# Shaping a nanobody against YcbG, swap by swap

The target is the GntR-type helix-turn-helix domain of Bacillus subtilis YcbG: KTLAKQVIERIVHLLSSGQLRAGDKLPTEMELMDILHVSRPVLREALSSLETLGVITRKTRGGTYFNDK

The starting binder is a 124-residue nanobody: EVQLVESGGGVVQPGGSLRLSCAASGFTGYTLRSYWYRQAAGIERELIASIGRDGNTDYADSVKGRFTISRDNSENTMYLQMNSLRAEDTGLYYCVKKHISRDSSGYPYTVTHWGQGTLVTVSS

Computed backbone of the complex, before any changes:
Amino acid sequence: KTLAKQVIERIVHLLSSGQLRAGDKLPTEMELMDILHVSRPVLREALSSLETLGVITRKTRGGTYFNDK
Amino acid sequence: EVQLVESGGGVVQPGGSLRLSCAASGFTGYTLRSYWYRQAAGIERELIASIGRDGNTDYADSVKGRFTISRDNSENTMYLQMNSLRAEDTGLYYCVKKHISRDSSGYPYTVTHWGQGTLVTVSS
């Protein structure tokens, strides 16, 4: 299992256990690096995968948001 | 140790105002959403207001237009401004935070923490 896959799983678990609402703003990249103890490249790979799957949306000026899908 | 401490409760006449405060301490994780709940005697707890990381707010119909949830820039203190109070608003008011924590292995997870409550009495 790759490090990025492990990070994806941890993010999914974190989001699922939180019972977030669609449109909720997630911790920033820097905060997520701290939460997950991962480097920025690894985190960005994981977030990119989650965005492709429709789990999150990243906004140009406003951070990362939960999609309830 | 994680603590949420409410303050500002008391006795007030109908039509009056109170401002509740919730001080958070011992939080090492990140807050996802914060809430005010209330509980009248013999009734289930009622979610009355919440505020998200982006500042978005949500209110129960019973308090819309009368109550305002807010927080300071640090996210360590949350407030509930209660105006035009009614006898029906009497109850124990809880500060609640949904936040990210870690287990003993360092694994992050989401947890909901509740304060002890502050009593609001609106005398008729």

The site spans two target helices, one carrying R10, H13 and L14, the other E31, D34, I35 and L36, plus the loop between them from S17 to T28. Numbering runs sequentially along each chain, with no antibody scheme applied.

Every structure and binding verdict here comes from computation rather than experiment. Each variant is compared with the parent, the best design so far.

## 1. D54G+K98A+T110V

Problem: The starting nanobody has no reliable pose, so its contacts are unknown. Any binding penalty from D54G in the CDR2 loop, together with K98A+T110V in CDR3?

Solution: None; it's a large predicted bonus, and this variant becomes the parent. V110 rests against target L14, S17 and Q19, A98 also meets Q19, and G54 grazes target K25. Shedding charge and polarity may help the binder settle onto this surface, though no single swap can take the credit.

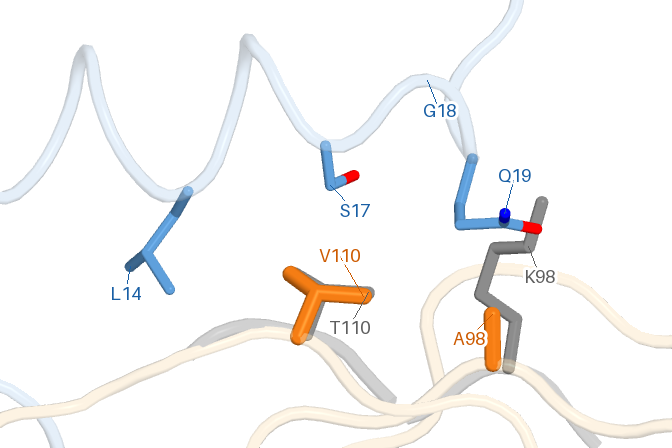
T110V and K98A beside target L14, S17 and Q19, with old side chains gray, new ones orange and target residues blue. Dashes in these pictures mark polar contacts in a single prediction; the text counts only contacts that most of the models share.

## 2. Y30H

Problem: In CDR1, Y30 lies against target E31 and I35 and hydrogen-bonds to D34. Does Y30H damage the interface?

Solution: No, predicted binding holds, and the parent stays. H30 keeps the packing and hydrogen-bonds to target E31 instead. One polar ring seems able to stand in for another.

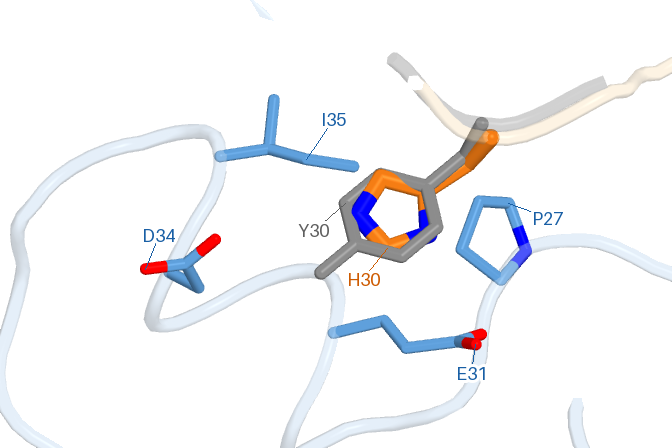
Y30H beside target P27, E31, D34 and I35.

## 3. R102Y+Y107R

Problem: In CDR3, R102 hydrogen-bonds to the backbone of target D34 and I35 and leans on I35 and H37. Y107 sits against target R10 and H13. Should you prioritize R102Y+Y107R?

Solution: No, predicted binding falls, so the parent stays. Y102 only brushes the target, while R107 puts a positive charge near target R10. Repulsion is a plausible cause, although the swaps are not separated here.

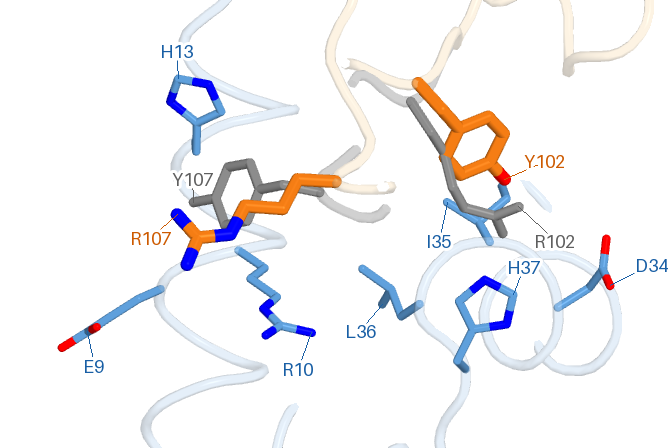
R102Y+Y107R with target R10, H13, D34, I35 and H37.

## 4. Y109R

Problem: CDR3's Y109 makes only glancing contact with target H13 and L14. Any binding penalty from Y109R?

Solution: None is predicted, and no bonus either, so the parent is kept. R109 is just as loosely engaged, which suggests that this side chain contributes little.

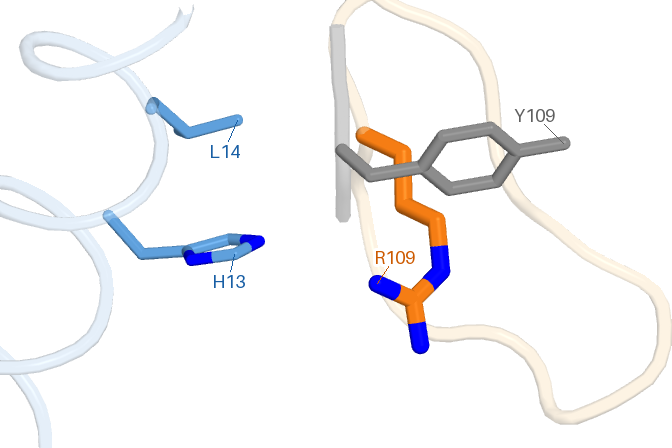
Y109R near target H13 and L14.

## 5. Y107F+P108R+V110A

Problem: Along CDR3, Y107 contacts target R10 and H13, P108 contacts target L14 and I35, and V110 covers target L14, S17 and Q19. Would Y107F+P108R+V110A harm the interface?

Solution: Yes, modelled binding suffers badly, and the swaps are dropped. R108 gains a salt bridge to target D34, but F107 has no lasting contact and A110 reaches only target S17. Binder A98 also loses target Q19. Uncovering L14 and Q19 probably costs more than the new charge pair returns.

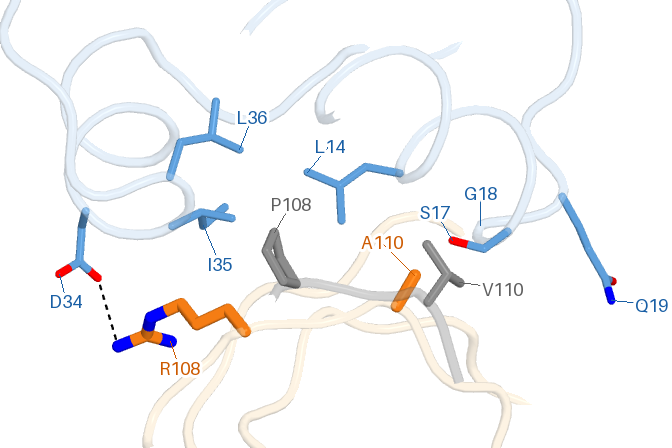
P108R and V110A with target L14, S17, Q19, D34 and I35.

## 6. Y30F+R53M

Problem: Y30 packs against target E31 and I35 and hydrogen-bonds to D34. CDR2's R53 lies along target K25 and P27 and forms a salt bridge with E31. Does Y30F+R53M deserve priority?

Solution: No, predicted binding falls steeply, and the parent stays. F30 keeps its packing and M53 meets target L26 and P27, but the hydrogen bond and salt bridge are gone. Nonpolar side chains cannot pair with these acidic residues, which may explain the drop.

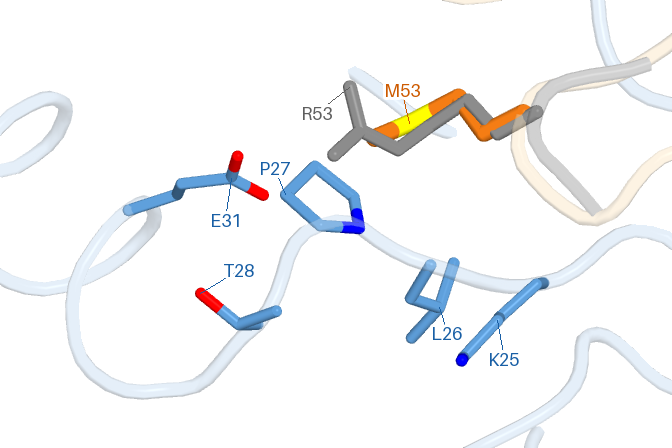
R53M among target K25, L26, P27 and E31.

## 7. R53F+R102Y

Problem: R53 pairs with target E31, while R102 holds the backbone of target D34 and I35. Is there a binding penalty for R53F+R102Y?

Solution: Yes, a heavy predicted one, and neither swap is kept. The binder no longer finds a dependable pose, so there are no new contacts to read. Removing the positive partner of target E31 is one possible cause.

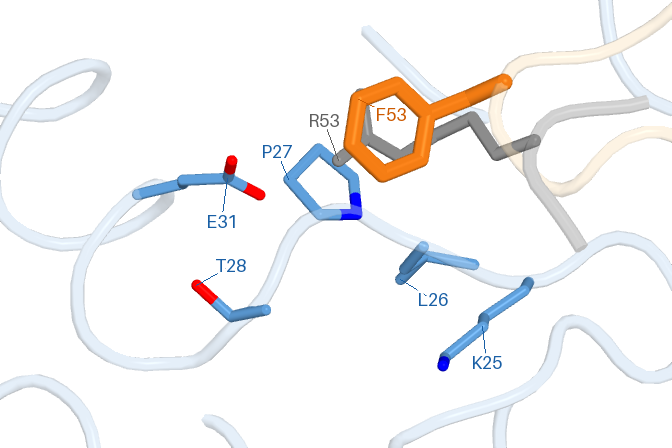
R53F with target K25, P27 and E31.

## 8. Y30H+R53T+Y109V

Problem: Y30 touches target E31, D34 and I35, R53 engages target K25, P27 and E31, and Y109 skims target H13 and L14. Can you tell whether Y30H+R53T+Y109V damages the interface?

Solution: Binding is expected to suffer, so the parent stays. T53 merely grazes target K25, H30 shifts to target P27, and V109 remains peripheral. Since Y30H alone is tolerated and position 109 does little, the salt bridge lost with R53T is the main suspect.

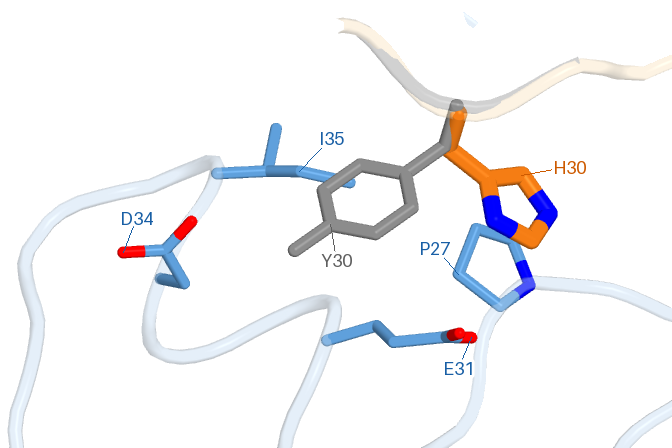
Y30H with target P27, E31, D34 and I35.

## 9. Y30S+R53H

Problem: Y30 and R53 both meet target E31, one through packing and the other through charge. Should Y30S+R53H move up the queue of binders to make?

Solution: No, computed binding drops sharply, and the parent is retained. S30 scarcely reaches target I35, and H53 contacts only target K25. Both side chains are probably too short for the old jobs, and histidine is mostly uncharged at neutral pH.

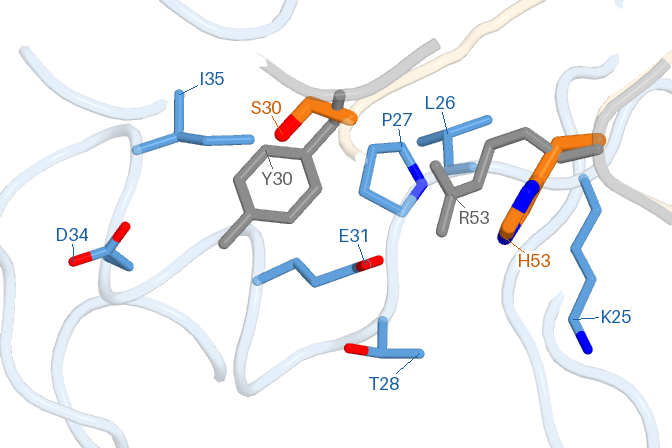
Y30S+R53H with target K25, P27, E31, D34 and I35.

## 10. Y30K+R53K

Problem: Y30 hydrogen-bonds to target D34, and R53 bridges to target E31. Any cost to binding from Y30K+R53K?

Solution: Yes, a large predicted cost, and the variant is set aside. No trustworthy pose emerges, so contacts cannot explain it. Positive charge alone appears insufficient for this acidic patch: lysine offers neither a ring nor arginine's broad hydrogen-bonding tip.

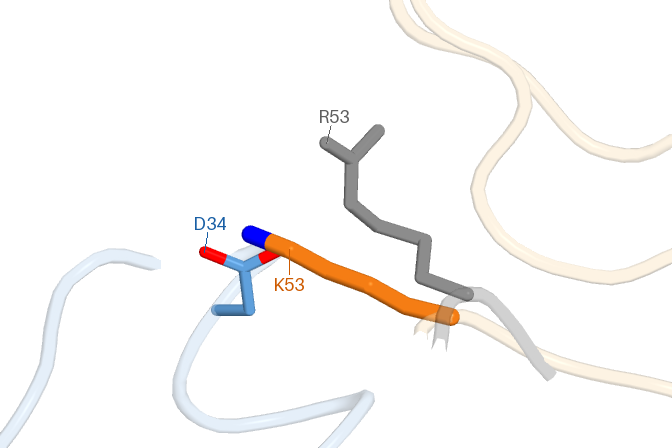
R53K near target D34, with the old binder laid onto the new pose.

## 11. Y35S+I100Y

Problem: CDR1's Y35 hydrogen-bonds to the side chain and backbone of target Q19. CDR3's I100 nestles against target L14 and I35. Does Y35S+I100Y weaken the interface?

Solution: Yes, predicted binding suffers greatly, so the parent stays. Y100 keeps the old contacts and adds target P27, but S35 loses hold of the target. The missing bonds to Q19 are a likely cause, though the bulkier Y100 may also disturb its neighbours, as binder L32 loses target P27.

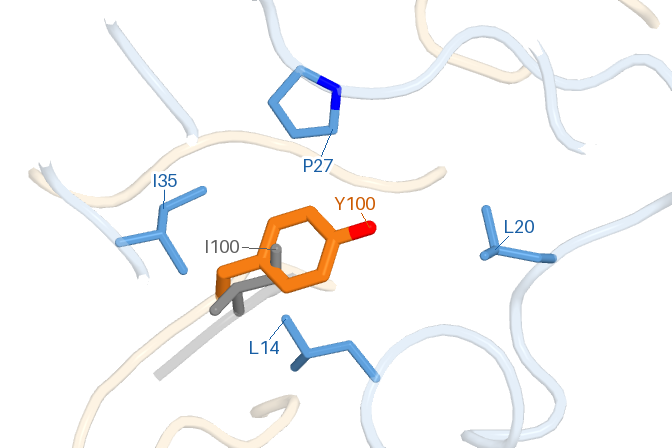
I100Y among target L14, L20, P27 and I35.

## 12. Y30F+R102V

Problem: Y30 hydrogen-bonds to target D34, and R102 to the backbone of target D34 and I35. Is Y30F+R102V worth prioritizing?

Solution: Not particularly; predicted binding is about unchanged, and the parent stays. F30 still lies against target E31 and I35, while V102 hardly reaches I35. The old hydrogen bonds look dispensable, perhaps offset by new packing from binder N56 and P108. That points to R53M as the likelier problem in variant 6.

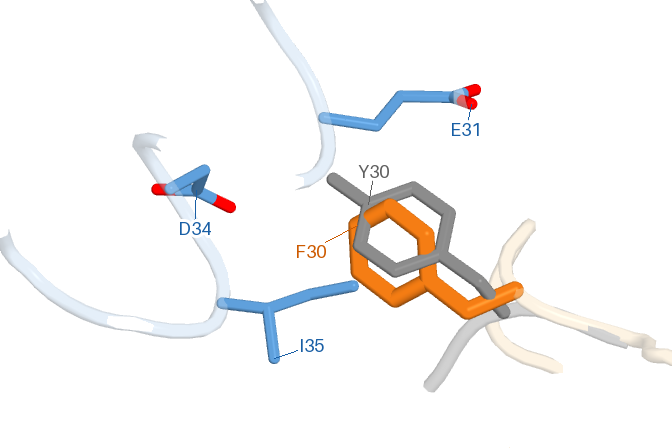
Y30F beside target E31, D34 and I35.

## 13. S50Q

Problem: CDR2's S50 lightly touches target R21. Any binding penalty from S50Q?

Solution: Yes, a penalty is predicted, and serine stays. Q50 gains a hydrogen bond to target R21, but binder Y35 loses its bond to the backbone of target Q19, and binder T112 comes off Q19 too. The longer side chain may nudge the interface out of register.

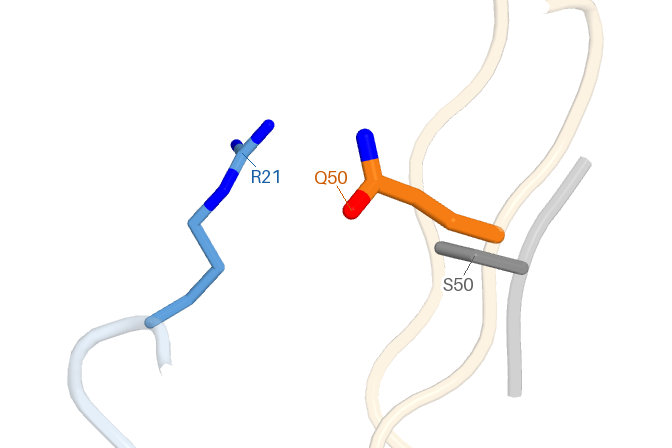
S50Q beside target R21.

## 14. S34M+R102Y

Problem: CDR1's S34 has no stable target contact, while R102 engages target D34, I35 and H37. Would S34M+R102Y damage the interface?

Solution: No, modelled binding benefits slightly, and this becomes the parent. M34 stays off the target, and Y102 rests on target I35 without the backbone bonds. Elsewhere, binder Y30 adds packing with target D34, and binder N56 bonds to the backbone of target A22. A subtle loop adjustment may be responsible, but neither swap is isolated.

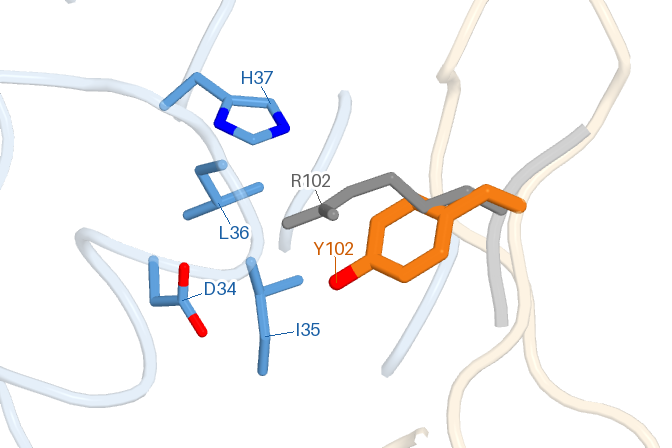
R102Y with target D34, I35, L36 and H37.

## 15. V111A

Problem: CDR3's V111 makes no persistent contact with the target. Should you prioritize V111A?

Solution: Yes, modestly; predicted binding rises slightly, and the swap is kept. A111 does not engage the target either, so direct contacts do not explain the gain.

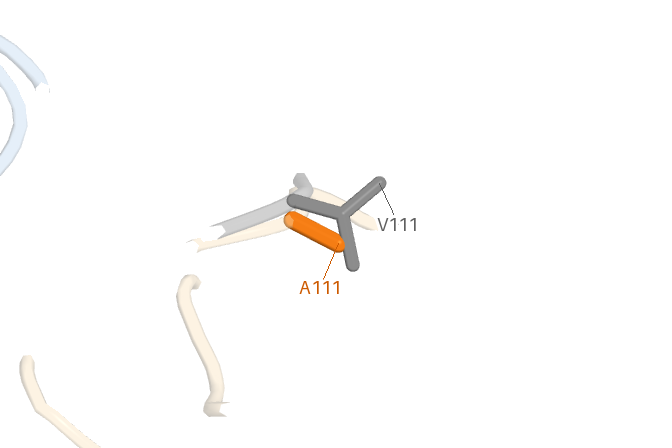
V111A, with no target residue close enough to be drawn.

## What this target wants

The best design is variant 15, which carries S34M+D54G+K98A+R102Y+T110V+V111A. It has a confidently modelled interface and is predicted to bind far better than the start.

Its sequence: EVQLVESGGGVVQPGGSLRLSCAASGFTGYTLRMYWYRQAAGIERELIASIGRGGNTDYADSVKGRFTISRDNSENTMYLQMNSLRAEDTGLYYCVKAHISYDSSGYPYVATHWGQGTLVTVSS

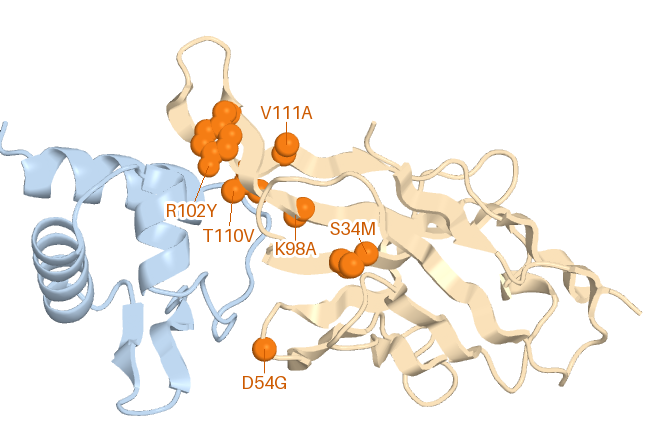
The final complex, with the target pale blue, the binder pale orange and side chains that differ from the start as orange spheres.

The predictions favor compact nonpolar side chains over target L14, Q19 and I35, supplied by binder A98, I100, P108 and V110. Target Q19 also takes hydrogen bonds from binder Y35 and packing from T112. Further along the target loop, binder L32 covers L20 and P27, binder R33 and N56 engage D24, and binder D58 pairs with R21.

They also favor arginine at binder position 53, reaching target E31. Every variant that replaces it fares worse, though always alongside other swaps. Position 30 appears to want a ring, with tyrosine, histidine and phenylalanine all tolerated, while positions 102 and 109 are more forgiving.

The computed results argue for keeping binder Y107 against target R10 and avoiding a positive charge there. They also discourage trading away contacts around target Q19 for a new hydrogen bond or salt bridge elsewhere.